Side-chain changes in a minibinder against a Mytilus DZIP3-like HEPN domain-containing protein

The surface that the binder covered on its target, a DZIP3-like HEPN domain-containing protein from Mytilus, was mostly helical. It took in a largely hydrophobic patch formed by several helices, the loops beside them, and one face of a long helix. The binder had 69 residues in two helices, the first lying mainly along that long helix and the second reaching across the patch.

Target sequence: MYFPDVPDSKTFDVTLMTLLLRNLTPMTPPLCGFDRLPSAMETTSAADLARIKHYRNYLAHLDDGKLDTGFFNTAWNDITCAVDRLGGQQMKQECDHLKTKPLDQTNQEIMKDIKRSNDEIKGLQISLRNLKRSHIDMRKSHKILQENHNKVKKSHKMLQEDHAHMTKEMEKLKTSQQDTVPWNILR

Starting binder sequence: SRFSRFFRILRGFSRIIRELREFLEKSEKSGKNPEMAEKLRKIIKKLEKKKLNIAIIIQLLILFLRRSQ

A model of the two together, with the target as the first chain:
């Protein structure tokens, strides 16, 4: 059984990935759950993940148009401070550099990573389909093997019973022969 | 929206993660291949991390592109 490796992202490098892996296992949920924007005072890793989720959902459903400067500043700060707490100041610095980089270069790099990720998802979908098929085939083979094992077990039990019966008959014959051997023939 | 294709990639990650979790649950119930179950857990964790990284990148890009200036 085989899975392709998941390639690393070139954007927001190994430091963020390592720290998030460390922080994504056992978390206390935010006070108001993962479906609400946490209070600014709640600075746990779970609260920071809830902030990132909140802004993703908001931006996904937003109509086309410009954001007012106040919202931009609040959202950027909330996201990058969450990134800083989760991944450290180096990660926040990389986020803030997005403001100063030529947009066409940054956009091209991001679009390449998105395309590569889409191809990875398609590959994983194919691999999962193949794995599901292999699992079904293994289940069928296991059923056949189990049936054959039961047949062998039954045959072995019958052979054990036959052996016990023959042993018992042999003991009867030994005793009967001892009783009927005429000693006078041995001369 | 002009950004919907970016969020479509995140839905793709969510879908494959959910499918892998469902298959992992079935595999753990059967108990027949613990090595595969561990490999699936690691893959799911890597995909969740990559989804988060991509989500952060998309959010910051959209915020920057929609800035009122």
């Amino acid at each position: 059984m085989y899975f392709p490796d998941v390639p690393d992202s070139k954007t927001f490098d190994v430091t963020l990935m390592t720290l998030l892996l460390r922080n994504l296992t056992p978390m206390t949920p935010p006070l108001c759950g993962f479906d609400r924007l946490p209070s600014a005072m709640e600075t746990t890793s779970a609260a920071d993940l809830a902030r990132i989720k909140h802004y993703r959902n908001y931006l996904a459903h937003l109509d086309d148009g410009k954001l007012d400067t106040g919202f931009f500043n609040t959202a950027w700060n909330d996201i990058t401070c969450a990134v800083d707490r989760l991944g450290g100041q180096q990660m926040k610095q990389e986020c803030d550099h997005l403001k100063t980089k030529p947009l066409d270069q940054t956009n091209q790099e991001i679009m390449k990573d998105i395309k590569r990720s889409n191809d990875e998802i398609k590959g994983l979908q194919i691999s999962l389909r193949n794995l599901k098929r292999s699992h079904i085939d293994m289940r069928k083979s296991h059923k056949i093997l189990q049936e054959n094992h039961n047949k062998v077990k039954k045959s072995h039990k019958m052979l054990q019973e036959d052996h016990a019966h023959m042993t018992k008959e042999m003991e009867k014959l030994k005793t009967s022969q001892q009783d009927t051997v005429p000693w006078n023939i041995l001369r | 929206s002009r950004f919907s294709r970016f969020f479509r990639i995140l839905r793709g990650f969510s879908r494959i993660i959910r499918e892998l979790r469902e298959f992992l649950e079935k595999s753990e119930k059967s108990g027949k291949n613990p090595e595969m179950a561990e490999k699936l857990r690691k893959i799911i964790k890597k995909l969740e991390k990559k989804k988060l990284n991509i989500a952060i990148i998309i959010q910051l890009l959209i915020l920057f592109l929609r800035r009122s200036q």

All structures and effects on binding described here were computed predictions, not measurements. Each step altered the template, meaning the best design up to that point.

Step 1 made L52→F + I57→K, and the prediction was much stronger binding. Binder L52 had touched target L20, L49 and I52, whereas the phenylalanine met target T15, L19 and I52. Binder K57 kept the isoleucine's contact with target I110, reached M91, and formed salt bridges to E94 and D113. A long, positive side chain plausibly suited those two acids, but the binder also shifted, and neither change was tested alone. Both entered the template.

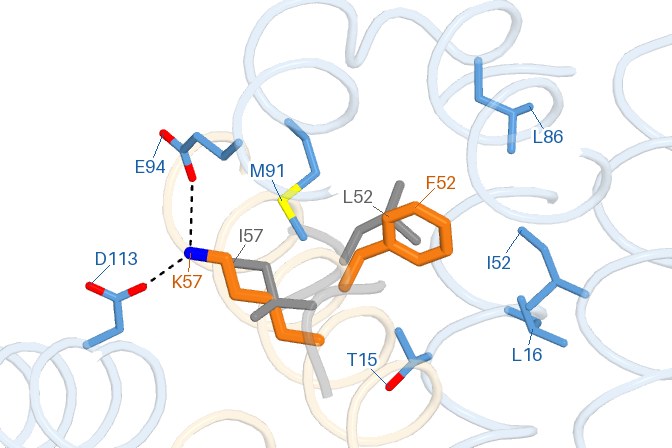
L52→F + I57→K near target T15, I52, M91, E94 and D113, with old side chains in gray, new ones in orange and target residues in blue. Each close-up shows one of several predicted models, with close polar atoms joined by dashes; a bond that most other predictions lack is treated as absent in the text.

With I56→L + S68→F in step 2, the complex was predicted to form far less readily. The leucine stayed against target V83 and M91 but lost I52. Binder S68 had hydrogen-bonded to the backbone of target L67, while the phenylalanine found no stable partner. Poorer packing, a loosened tail or both may have been responsible, and the template was kept.

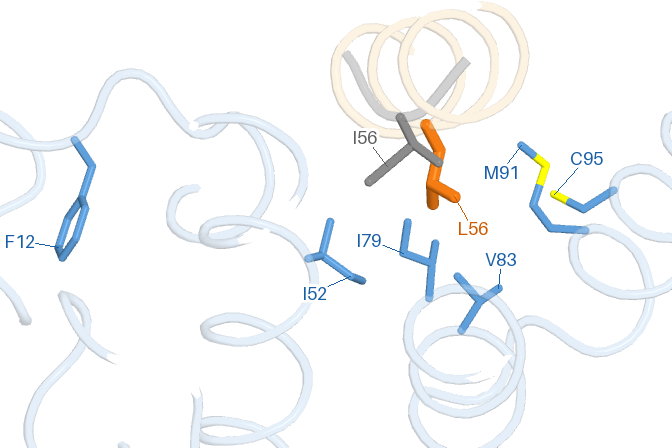
I56→L among target I52, I79, V83 and M91.

For the Q59→A + F64→Y variant of step 3, modelled binding deteriorated sharply. Binder Q59 had hydrogen-bonded to the backbone of target I52 and rested against R56 and I79. Alanine, with no polar side chain, only grazed target L59 and I79. The tyrosine added target W76 and K99 to the existing L103 contact, and the binder shifted. Neither change was retained.

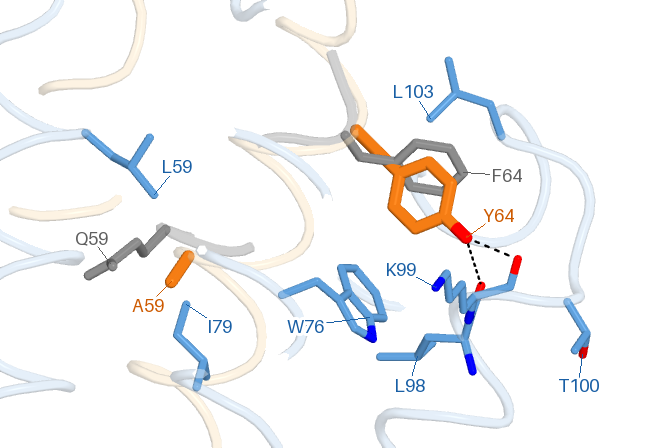
Q59→A + F64→Y with target L59, W76, I79, K99 and L103.

Given F6→L + F52→I in step 4, predicted binding dropped steeply. Binder L6 touched target M111 and I114 just as the phenylalanine had, but isoleucine at binder position 52 lost hold of target T15, L19 and I52. This suggested that the shorter, branched residue could not span the space the ring had filled. The pair was discarded.

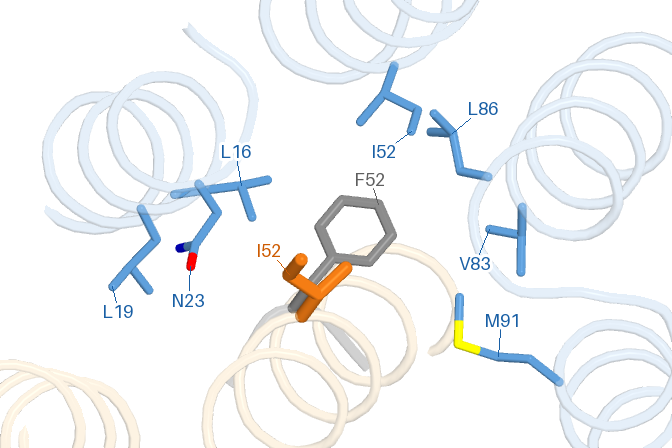
F52→I near target L19, I52, V83 and L86.

Taken together, I54→M + F64→K in step 5 appeared to favor binding greatly in the prediction. Binder I54 had only brushed the long helix, whereas the flexible methionine settled against target D113 and I114. Binder F64 had leaned on target L103. The lysine lay along target F72, W76 and T106 and hydrogen-bonded to T106 and the backbones of L98 and K101. Its carbon chain probably suited the aromatic rings while its amine satisfied the oxygens beyond them. Both changes joined the template.

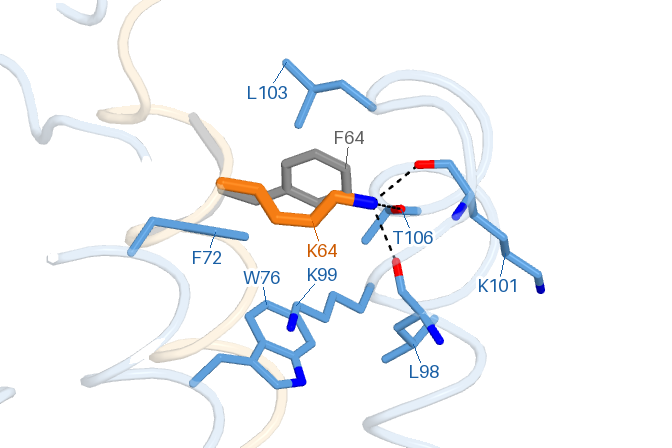
F64→K among target F72, W76, L98, K101 and T106.

Step 6 tried E48→Y + K64→W, for which the computed result was much weaker binding. Binder position 48 traded target R22 for L20, giving up a possibly helpful charge pairing. The tryptophan still met target F72 and W76 but made none of the lysine's hydrogen bonds, which suggested that bulk was no substitute for them. The template stood.

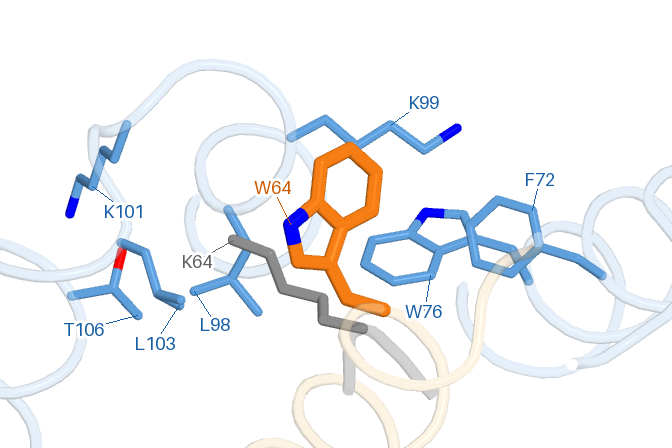
K64→W among target F72, W76, K99 and T106.

When the binder underwent K57→P + L61→A in step 7, the complex was expected to form less readily. Proline lost the salt bridges to target E94 and D113 and may also have strained the binder's helix. Alanine kept target I110 but no longer reached T106 or N107. The binder moved on the surface, and both changes were dropped.

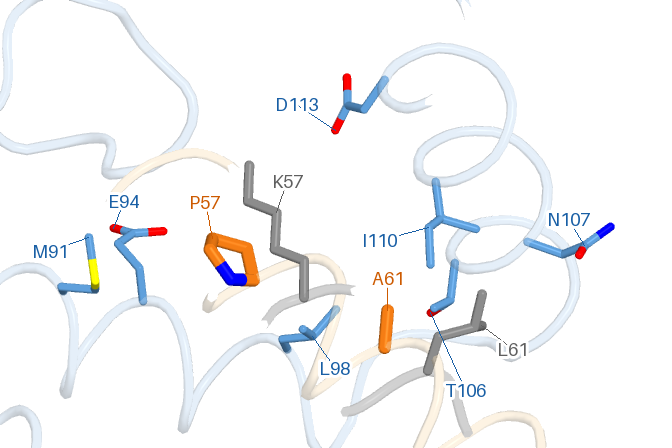
K57→P + L61→A with target E94, T106, N107, I110 and D113.

For the F7→Y + R15→G variant of step 8, predicted binding persisted about unchanged. The tyrosine rested on target F12, which the phenylalanine had only skimmed, and binder position 15 had no lasting contact as either arginine or glycine. Both sites seemed peripheral, and the template was left alone.

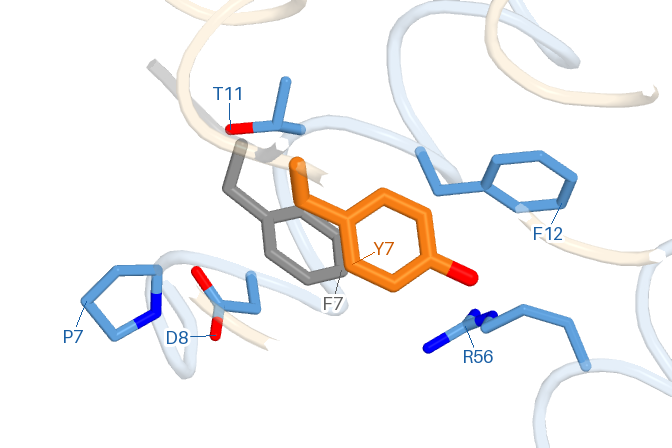
F7→Y near target D8, T11, F12 and R56.

Given L61→I + R67→D in step 9, modelled binding fell. The isoleucine held target I110 and gained L98 but, like the earlier alanine, lost T106 and N107, so leucine's shape may have fitted best. Binder position 67 stayed on target F72 despite its reversed charge. Neither change was carried forward.

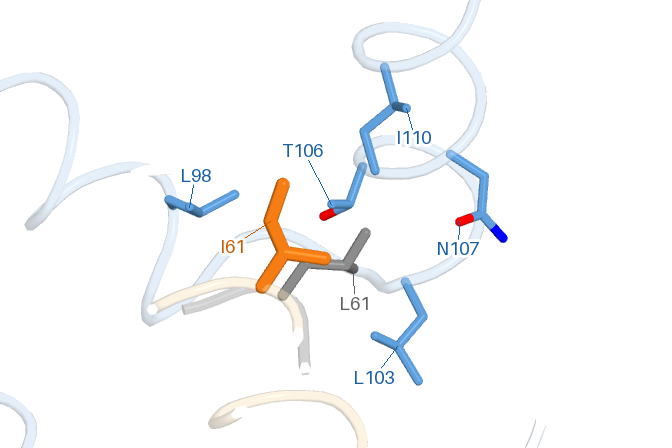
L61→I beside target L98, T106, N107 and I110.

As a pair, F7→Y + L20→F in step 10 appeared roughly neutral for computed binding. This time the tyrosine touched target D8 and hydrogen-bonded to R56, while binder F20 added target L124 to the leucine's contact with L128. The extra contacts brought no evident benefit, and the template remained as it was.

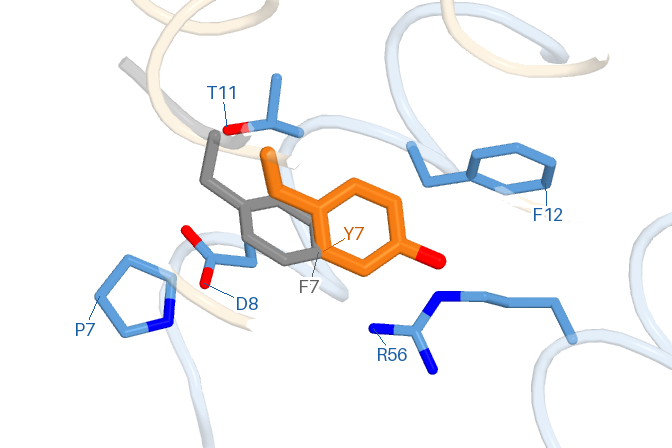
F7→Y with target P7, D8, F12 and R56.

Step 11 introduced R2→M + L63→V, which was predicted to weaken binding greatly. The methionine found target P4, N107 and M111, where the arginine had lacked a steady partner. Binder L63 had nestled among target L59, L67, F72, A75 and W76, and the shorter valine lost L67 and A75. An underfilled hydrophobic pocket was a likely cause, though the first helix's contacts also changed. The pair was set aside.

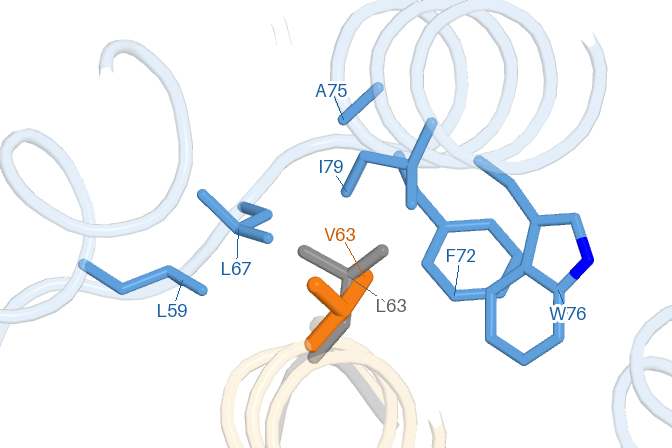
L63→V among target L59, L67, F72, A75 and W76.

With F13→L + K50→Q in step 12, the modelled complex formed less readily. The smaller leucine kept target I121 but lost S117, and the glutamine replaced a salt bridge to target E120 with a hydrogen bond. Either could have loosened the hold on the long helix, and neither was kept.

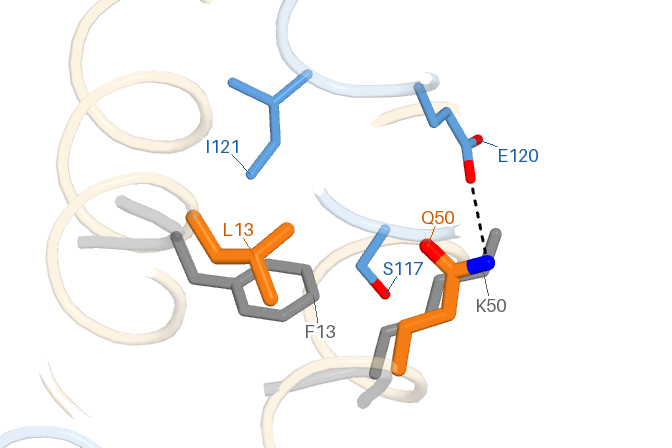
F13→L + K50→Q beside target S117, E120 and I121.

For the F6→R + L65→Q variant of step 13, expected binding stayed about level. The arginine preserved contact with target M111 and I114 and added a hydrogen bond to N107, while the glutamine still lay on target L103. Both sites apparently tolerated polar residues with enough carbon chain to pack. The template did not change.

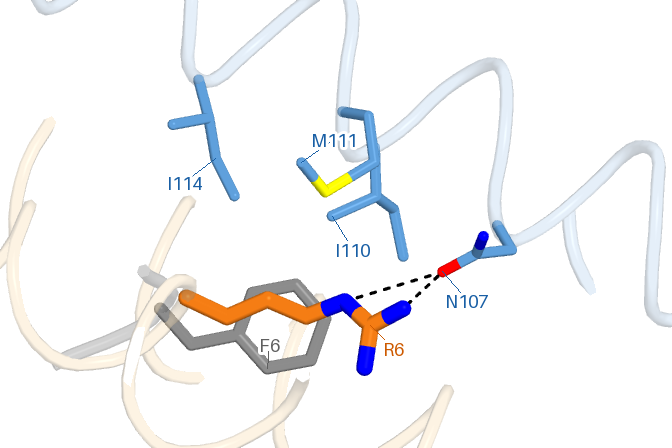
F6→R near target N107, M111 and I114.

Given K51→Y + Q59→A in step 14, predicted binding dropped a long way. The tyrosine gained target L16 and L19, where the lysine had scarcely met the surface. Alanine again removed the hydrogen bond to the backbone of target I52, along with packing on F12 and R56. Two large losses with different companion changes pointed to binder Q59 as important, without isolating it. Both changes were rejected.

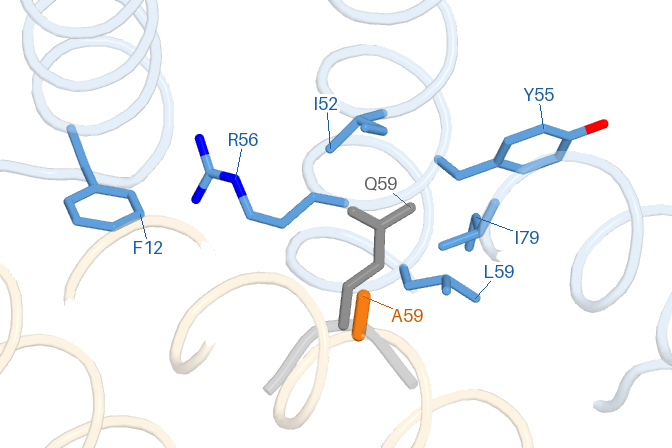
Q59→A among target F12, I52, R56, L59 and I79.

Taken together, K50→L + R67→Q in step 15 appeared strongly unfavorable for modelled binding. Leucine could not pair with the charge of target E120 and hardly reached it, while the glutamine kept the contact with target F72. The lost salt bridge was a plausible cause, although binder R67 had also been replaced in the weaker variant of step 9. The template was retained.

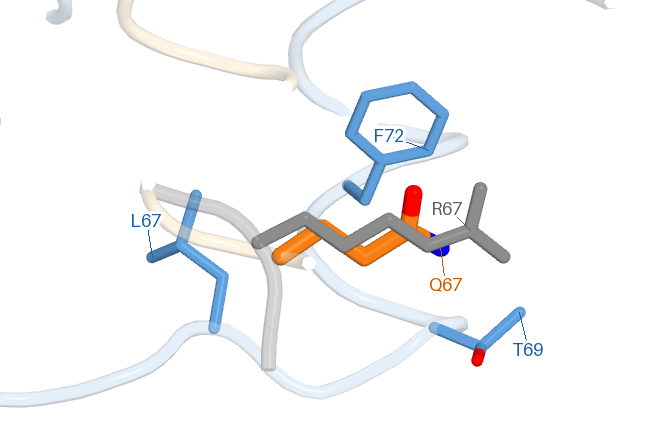
R67→Q near target L67, T69 and F72.

Step 16 restored two starting residues through K57→I + K64→F, and the prediction was weaker binding. The isoleucine still touched target M91 and I110, and the phenylalanine target F72 and W76, but the lysines' salt bridges and hydrogen bonds vanished and the binder shifted. Packing alone apparently did not make up for them, and the reversal was not adopted.

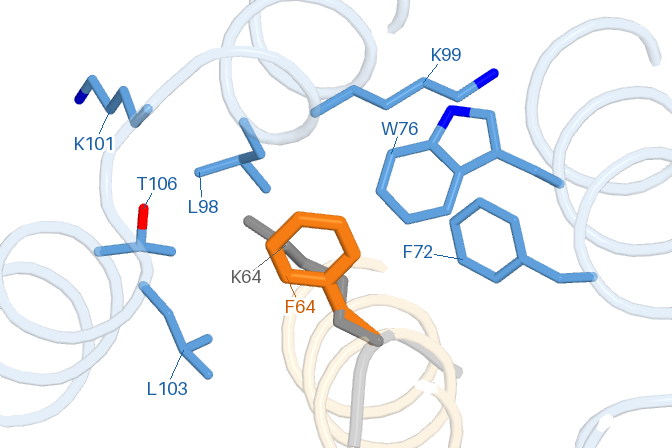
K64→F among target F72, W76, L103 and T106.

The best design overall was the template from step 5, carrying L52→F + I54→M + I57→K + F64→K. It was predicted to bind far better than the start, with a confidently modelled interface.

Final binder sequence: SRFSRFFRILRGFSRIIRELREFLEKSEKSGKNPEMAEKLRKIIKKLEKKKFNMAIKIQLLILKLRRSQ

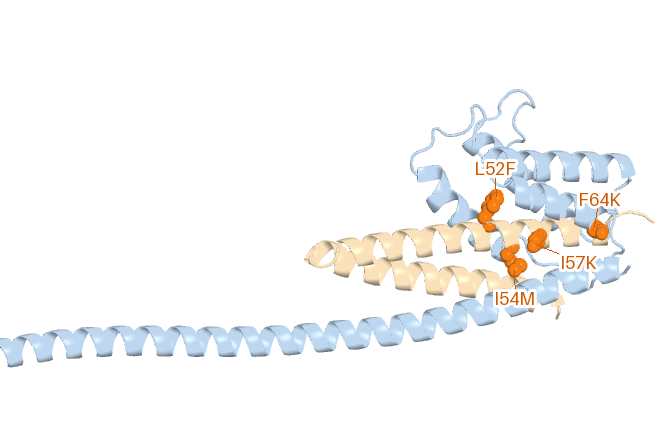
The whole final complex, with the target in pale blue, the binder in pale orange and the side chains that differ from the start as orange spheres.

The predictions favored a second binder helix that combined close hydrophobic fit with well-placed polar groups, although the paired changes left each residue's share an inference. For packing, they favored an aromatic ring at binder position 52, methionine at 54, isoleucine at 56 and leucines at 61 and 63. For polar contacts, they favored binder K50 facing target E120, binder K57 between target E94 and D113, and binder Q59, K64 and S68 hydrogen-bonding to the target's backbone. In the first helix, binder I9, F13, I16 and F23 supplied hydrophobic cover for the long target helix, while binder positions 6, 7, 15 and 20, like 65, tolerated certain substitutions. The changes to avoid were shortening or reshaping the well-fitted hydrophobic residues, removing the charges at 50 and 57, trimming Q59 to alanine, and placing aromatic rings at 64 or 68.